Improving a nanobody against cytochrome b-c1 complex subunit 7

The target, cytochrome b-c1 complex subunit 7 from Dikarya: MSAPHFASFIIKRPWLYRVFEPISKWYTNAAGYRKLGLKADDLIPEESDIVLQALKRLPPKEAYDRIFRIRRAVQCSVSHQLLPREEQTKPEEDVEYLGPIIREIEAEAKERADLESLSIKKRH

The starting nanobody: QVQLQESGGGLVQAGGSLRLSCAGSGRTSGLLTMAWFRQAPGKEREFVSSIFLLTGDAVYRDSVKGRFTIARDNAANAVYLQMNSLKPEDTAVYYCAAWDLEDQRLYWGQGTQVTVSS

The predicted pose of the binder on its target:
């Protein structure tokens, strides 16, 4: 469910949708990322504060493994080689590890905004 | 960190052809995919085609399938968009985009104008 999770994240954030909606289409149809040992969540751009915050919440092992997968994939790109098939990401390994944290942070931001709206009403 | 430069745009009559080029420079070793987008006046930027650089697998917008072909030249760090059977509705600024896996960033070129007259 890697591609749907990334696309779902983009659709729920209008400003991200404008930037990433076209990318999500090319991304979901270019299933080659698994051939480089990547997971779909490895491809979430590090361009928003929410994503950067989510990355900081990763368990230390997951954060290390993510960096390892990305560096390995870059080496594949440089050498123009795919990983051996047994090392390629299997569908069952392609779990959503970052998306849930992003949604949690978005929920926290909405709850904070709702509380601030109440405070602003009291002041005015 | 990655700079993208489009070229090959111009004015062409309907039914004609153009070839767009996008050359990448700077640190390009982390690029995973490259793509073409387009934006007509008053419209939102839309996906046209993409290519996965390691395998050459390509994806096309439905309205351009069979008319446009994306190709890569990894030695030149470039991608091309061959546009055949052009129609007036293909008129737009065409942008090259690249997804850099190492930076986790999306890079854009400045765009090249394509105008198809009837």
């Amino acid at each position: 469910m890697s591609a749907p999770h990334f696309a779902s994240f983009i659709i729920k954030r209008p400003w991200l949708y404008r930037v990433f909606e076209p990318i999500s289409k090319w991304y979901t149809n270019a299933a080659g990322y698994r051939k480089l040992g990547l997971k779909a969540d490895d491809l979430i751009p590090e361009e928003s504060d929410i994503v950067l915050q989510a990355l900081k919440r990763l368990p230390p092992k997951e954060a290390y493994d993510r960096i390892f997968r990305i560096r390995r994939a870059v080496q594949c790109s440089v050498s123009h080689q795919l990983l051996p098939r047994e090392e390629q990401t299997k569908p069952e390994e392609d779990v959503e590890y970052l998306g849930p944290i992003i949604r949690e942070i978005e929920a926290e931001a909405k709850e904070r905004a709702d509380l601030e709206s109440l405070s602003i009403k009291k002041r005015h | 960190q990655v700079q993208l430069q489009e070229s090959g745009g111009g004015l062409v009559q309907a039914g004609g052809s153009l070839r767009l080029s996008c050359a990448g420079s700077g640190r390009t070793s982390g690029l995973l995919t490259m793509a073409w987008f387009r934006q007509a006046p008053g419209k939102e930027r839309e996906f046209v085609s993409s290519i996965f650089l390691l395998t050459g697998d390509a994806v096309y917008r439905d309205s351009v399938k069979g008319r446009f072909t994306i190709a890569r030249d990894n030695a030149a760090n470039a991608v091309y968009l061959q546009m055949n059977s052009l129609k007036p509705e293909d008129t737009a600024v065409y942008y090259c985009a690249a997804w850099d896996l190492e930076d986790q960033r999306l890079y854009w070129g400045q765009g090249t104008q394509v105008t198809v007259s009837s």

The site is largely helical. The target offers aromatic surface at W26 and Y33, a positive charge at K35, an acidic loop at E46 and E47, and a nonpolar patch around L38, I70, A73 and V74. Beyond that patch lie its S77 and a loop carrying H80, Q81 and L82.

All structures and outcomes here are computed, not measured. Numbering runs sequentially along each chain and follows no antibody scheme. Every change is in the nanobody, and each variant is compared with the template, the best design so far.

1. T33V/L54E/T55I ranks about the same as the starting design, which remains the template. In CDR2, L54 lies against target L36, H80 and L82, whereas E54 meets S77 and hydrogen-bonds to H80. Position 55 moves from target L82 to G32, and position 33 in CDR1 loses a faint touch on target W26. The nanobody shifts, and gains and losses may cancel.

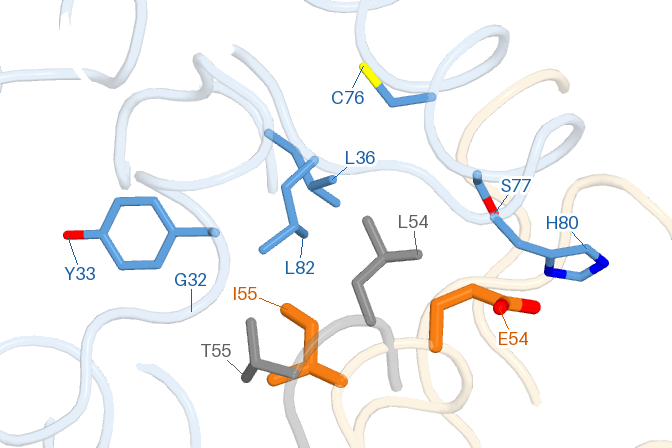
L54E/T55I near target G32, S77, H80 and L82, with old side chains gray, new ones orange and target residues blue. Only one of the repeated predictions is pictured each time, with dashes for its possible hydrogen bonds; the text goes by what most predictions agree on, which may be fewer bonds.

2. L54T/A97D is expected to hurt and is dropped. In the template, L54 rests on target L36, H80 and L82, and A97 of CDR3 on target W26. The variant cannot be placed reliably. A carboxylate beside the tryptophan ring is a plausible cost, though the two changes cannot be separated.

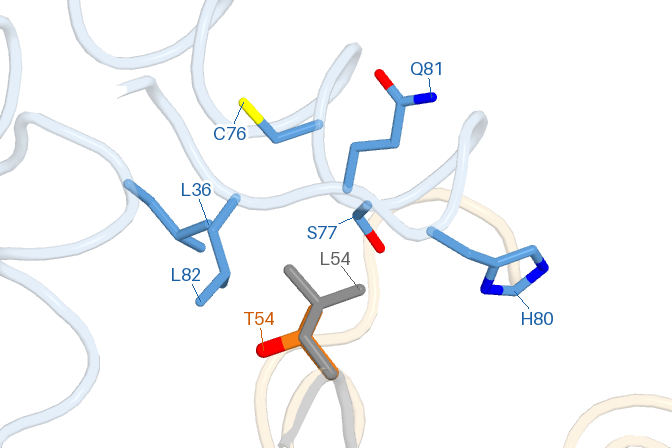
L54T laid onto the template's pose, near target L36, H80 and L82.

3. G30S/A58T is predicted to bind more tightly and becomes the template. In CDR1, S30 grazes target S77, where glycine has no steady contact, while position 58 in CDR2 has no stable partner before or after. Elsewhere, binder F52 gains target Y33 and binder Q104 gains target I70. Replacing a flexible glycine may steady the loop, but either change could be responsible.

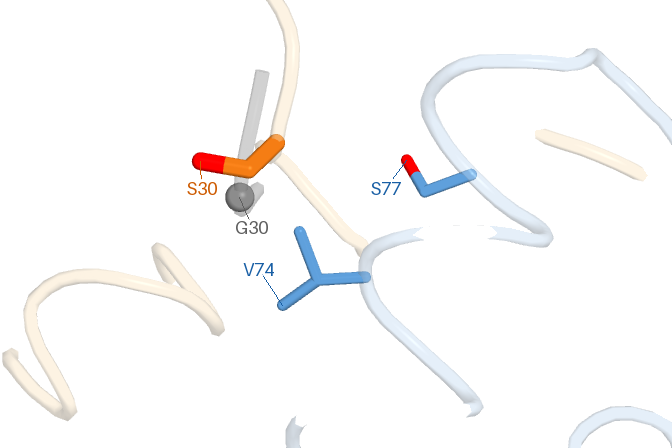
G30S beside target V74 and S77.

4. L54A is expected to make little difference, so the template stays. Leucine contacts target H80 and L82, while alanine only brushes L82. As the nanobody resettles, its V59 picks up target W26 and its Q104 loses target I70. The full leucine side chain seems dispensable.

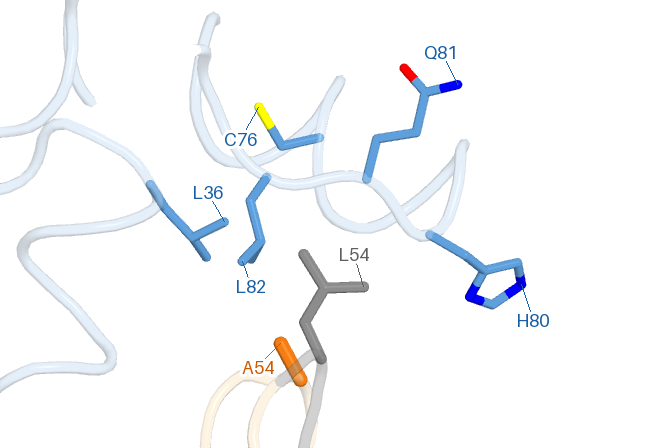
L54A with target L36, H80 and L82.

5. F52Y/R105H ranks level with the template and is not kept. The ring at 52 in CDR2 stays on target G32 and Y33 and exchanges L36 for W26. In CDR3, H105 replaces a salt bridge to target E47 with a hydrogen bond. The pose moves and binder W99 loses target P45, but both changes preserve much of the original chemistry, which may explain the tolerance.

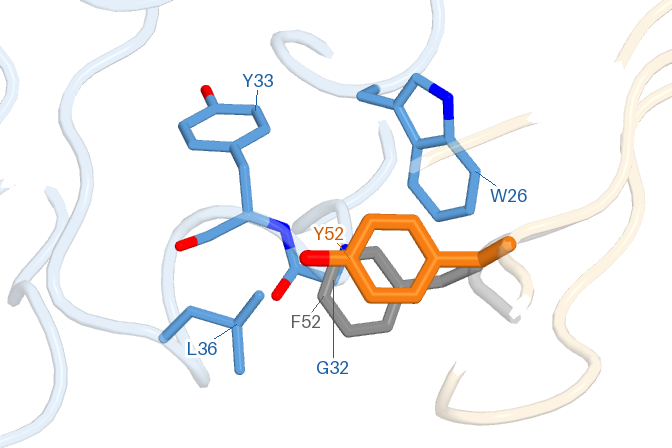
F52Y among target W26, G32, Y33 and L36.

6. L101Y/L106N is expected to be a far weaker binder and is discarded. In the template's CDR3, L101 sits on target L38, I70, A73 and V74, while L106 touches target I23 and bonds through its backbone to E47. No dependable model of the new complex emerges. Tyrosine may be too bulky for the patch, and asparagine may be a poor substitute for a nonpolar contact.

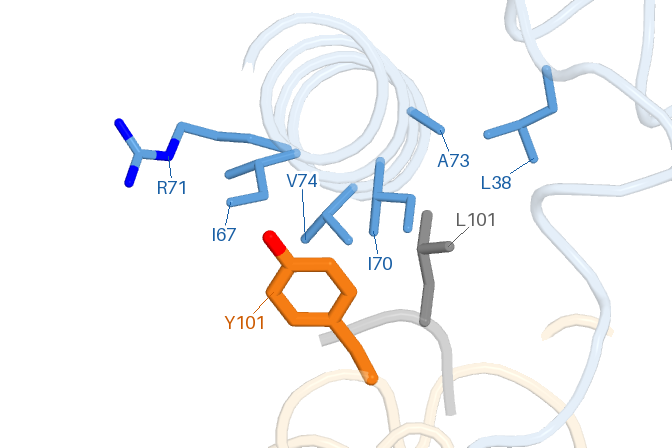
L101Y with target L38, I70, A73 and V74.

7. D57K/L101E ranks far worse, leaving the template as it is. Binder D57 in CDR2 forms a salt bridge with target K35, so lysine would bring like charges together. Glutamate at 101 would put a charge on the nonpolar patch. Both explanations are inferred from the template, since the variant's position is uncertain.

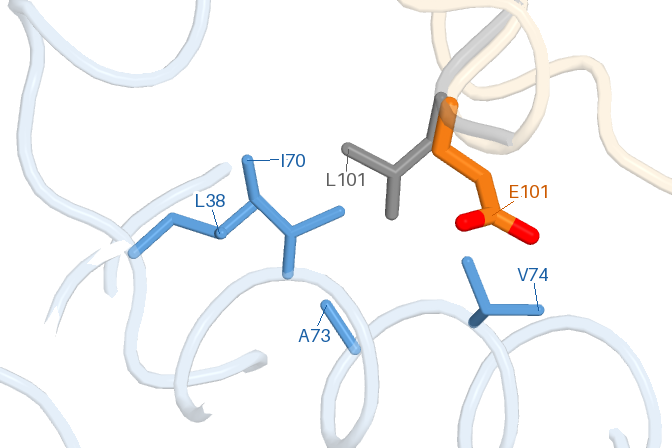
L101E overlaid on the template's pose, near target L38, I70, A73 and V74.

8. F52L/D57N is predicted to bind more weakly and is set aside. F52 spans target G32, Y33 and L36, but in the shifted pose L52 reaches only G32. Neutral N57 loses the salt bridge to target K35 and just skims A30. Reduced packing, the lost charge pair or both could account for the decline.

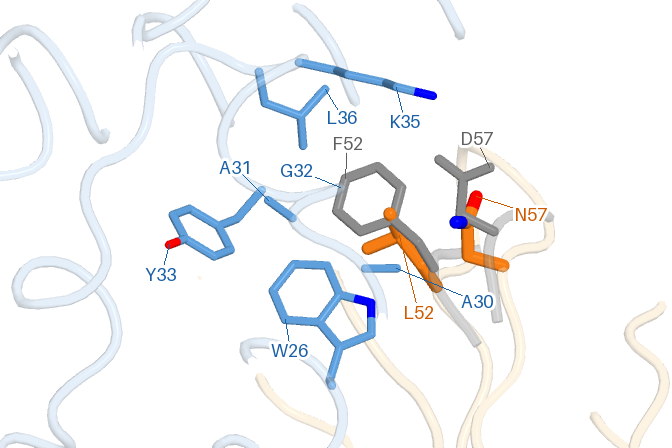
F52L/D57N near target A30, G32, Y33, K35 and L36.

9. S29Y/D57N is expected to hurt greatly and is also dropped. S29 in CDR1 makes a backbone hydrogen bond to target S77, and D57N again removes the charge facing target K35. With no trustworthy pose for the variant, the contacts cannot explain why the loss is so large.

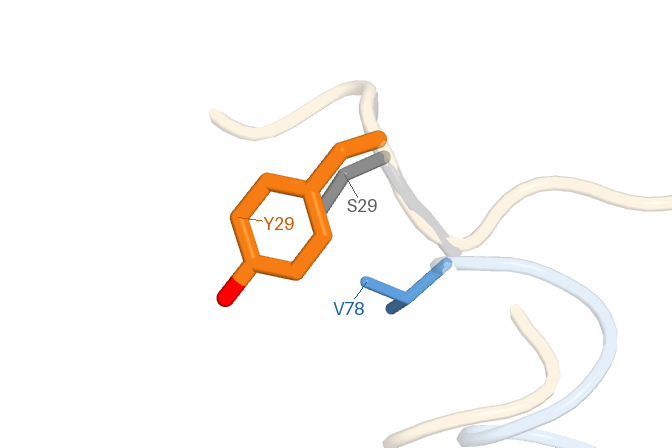
S29Y placed on the template's pose, beside target V78.

10. L31F/T58N leaves the ranking essentially unchanged, and the template stands. Position 31 in CDR1 only grazes target S77 with either side chain, and position 58 still has no steady contact. Although the pose shifts, neither side chain appears to do much at the interface.

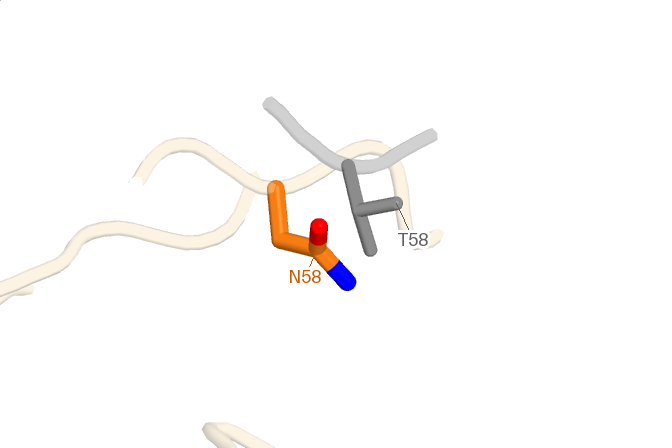
T58N, with no target residue close enough to be drawn.

11. F52V/Q104Y is expected to be a weaker binder and is not adopted. In the template, Q104 of CDR3 pairs backbone to backbone with target E46, lies against E46 and I70, and hydrogen-bonds to R66. The variant has no reliable placement. Tyrosine may fit that spot poorly, and valine at 52 probably covers less of target G32, Y33 and L36 than a ring does.

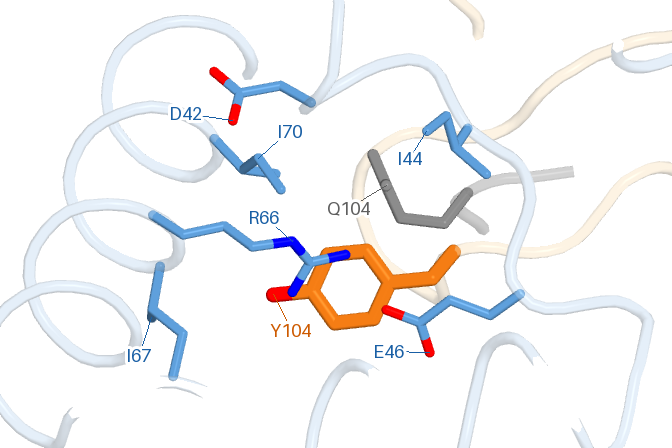
Q104Y near target E46, R66 and I70.

12. S29D is predicted to bind about as tightly as the template, which is retained. The pose moves, but the backbone hydrogen bond to target S77 persists, as is reasonable for a bond that does not use the replaced side chain.

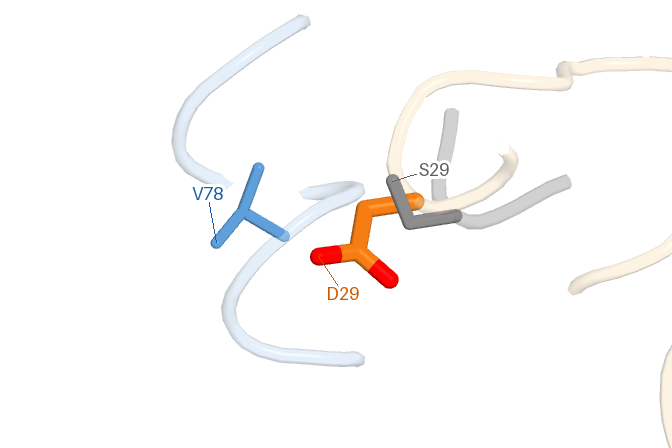
S29D beside target V78.

13. S50I/L101W is predicted to bind far more weakly and is rejected. In the template, S50 of CDR2 touches target W26, and L101 occupies the patch around target A73 and V74. Both replacements are larger, and the variant cannot be positioned with confidence. Crowding at 101 would echo the tyrosine variant, though I50 may contribute.

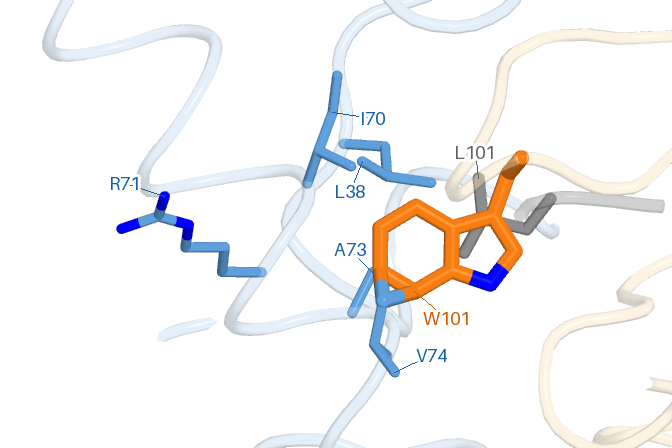
L101W with target L38, I70, A73 and V74.

14. S29D/L54V/T55G ranks far better and becomes the template. V54 keeps target H80 and L82 and adds L36 and Q81, while G55 retains only a light touch on L82. CDR1 also engages more fully: D29 meets target V78, S30 meets target V74, L32 meets target L38, and the L31 backbone bonds to target S77. Hydrogen bonds from binder Q104 to target R66 and from binder L106 to target E47 are lost. Since S29D alone is neutral, the gain probably needs one or both CDR2 changes, whose smaller side chains may let the loops sit closer.

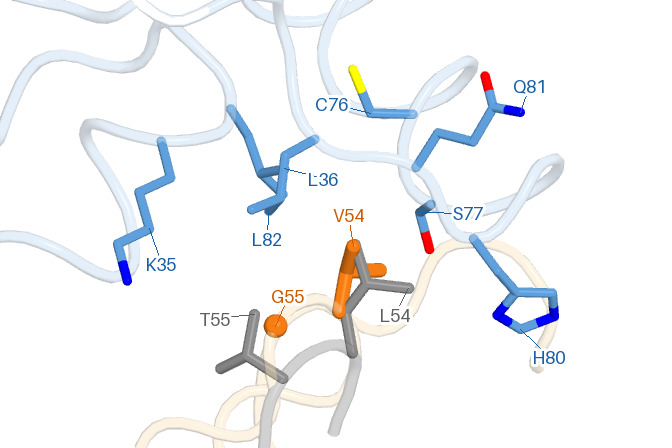
L54V/T55G near target L36, H80, Q81 and L82.

15. D29Y is expected neither to help nor to hurt, so D29 stays. Tyrosine keeps the contact with target V78 but loses the backbone bond to S77, while binder E102 gains target V74. In this template at least, position 29 accepts very different side chains.

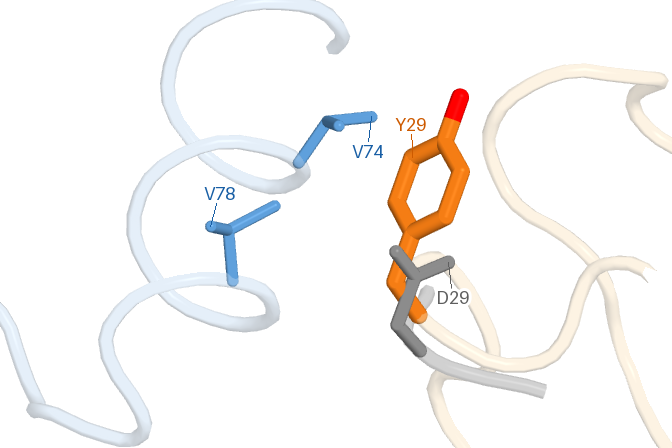
D29Y with target V74 and V78.

16. L31Q/D57E ranks worse and is not carried forward. Q31 keeps the backbone bond to target S77, and E57 keeps the salt bridge to target K35. Binder W99 loses target I44, while binder L106 regains its bond to target E47. These small differences do not clearly explain the result.

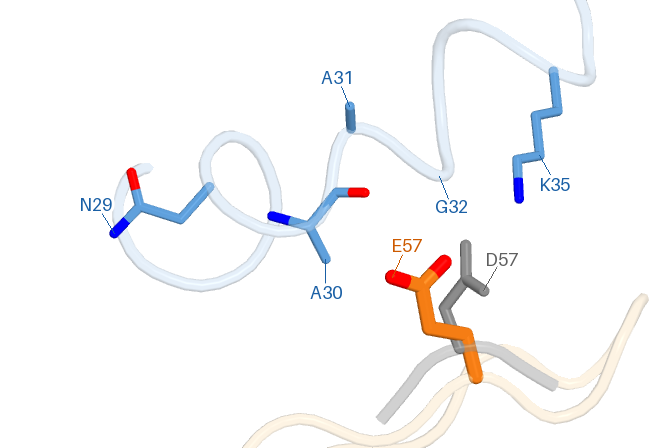
D57E near target A30, G32 and K35.

17. L101D is expected to be a much weaker binder and is discarded. Leucine lies on target A73 and V74, whereas the aspartate variant has no credible pose. This change isolates position 101, and the likely cost is exchanging hydrophobic packing for a charge on a nonpolar surface.

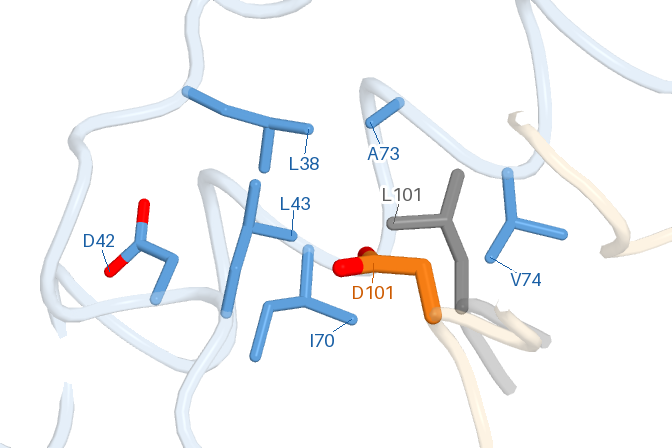
L101D superimposed on the template's pose, near target L38, I70, A73 and V74.

18. W99F is expected to help and becomes the template. The smaller ring in CDR3 keeps target L43 and P45 and gives up I44. Binder D57 gains target G32, and the backbone of binder L106 bonds again to target E47. Phenylalanine may let the surrounding residues settle more comfortably.

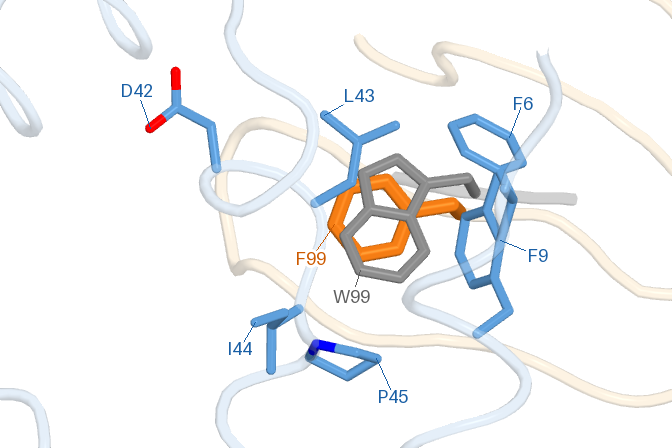
W99F beside target L43, I44 and P45.

The best design is variant 18, which carries S29D/G30S/L54V/T55G/A58T/W99F. It ranks far better than the start, and its interface is predicted with confidence.

Its sequence: QVQLQESGGGLVQAGGSLRLSCAGSGRTDSLLTMAWFRQAPGKEREFVSSIFLVGGDTVYRDSVKGRFTIARDNAANAVYLQMNSLKPEDTAVYYCAAFDLEDQRLYWGQGTQVTVSS

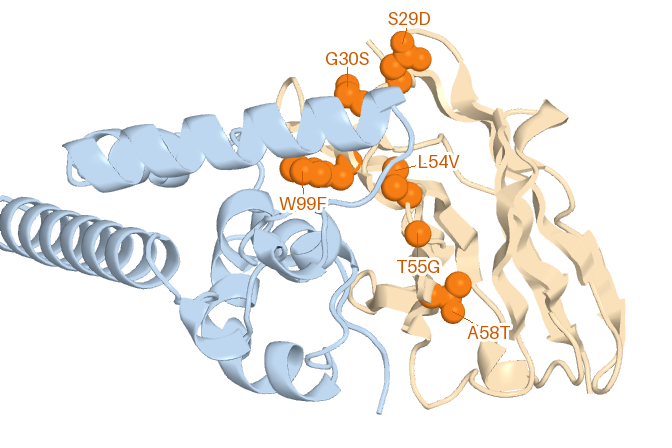
The final complex, with the target pale blue, the nanobody pale orange and the side chains that differ from the start as orange spheres.

For this target, the predictions favor leucine at binder position 101, on target A73 and V74. They prefer phenylalanine to tryptophan at 99, against target L43 and P45. With less certainty, because the changes come in groups, they favor an aromatic ring at 52 over target G32 and Y33, aspartate at 57 opposite target K35, glutamine at 104 by target E46 and I70, and the compact V54/G55 pair beside the target's H80 to L82 loop. Backbone hydrogen bonds from binder 29 and 31 to target S77, and from binder 104 and 106 to target E46 and E47, complete the modelled interface.

Above all, the predictions argue against a charge or a large ring at binder 101, since every such variant ranks far worse. Variants that remove the ring at 52, replace the aspartate at 57 or put a charge at 97 also lose ground, though always alongside another change.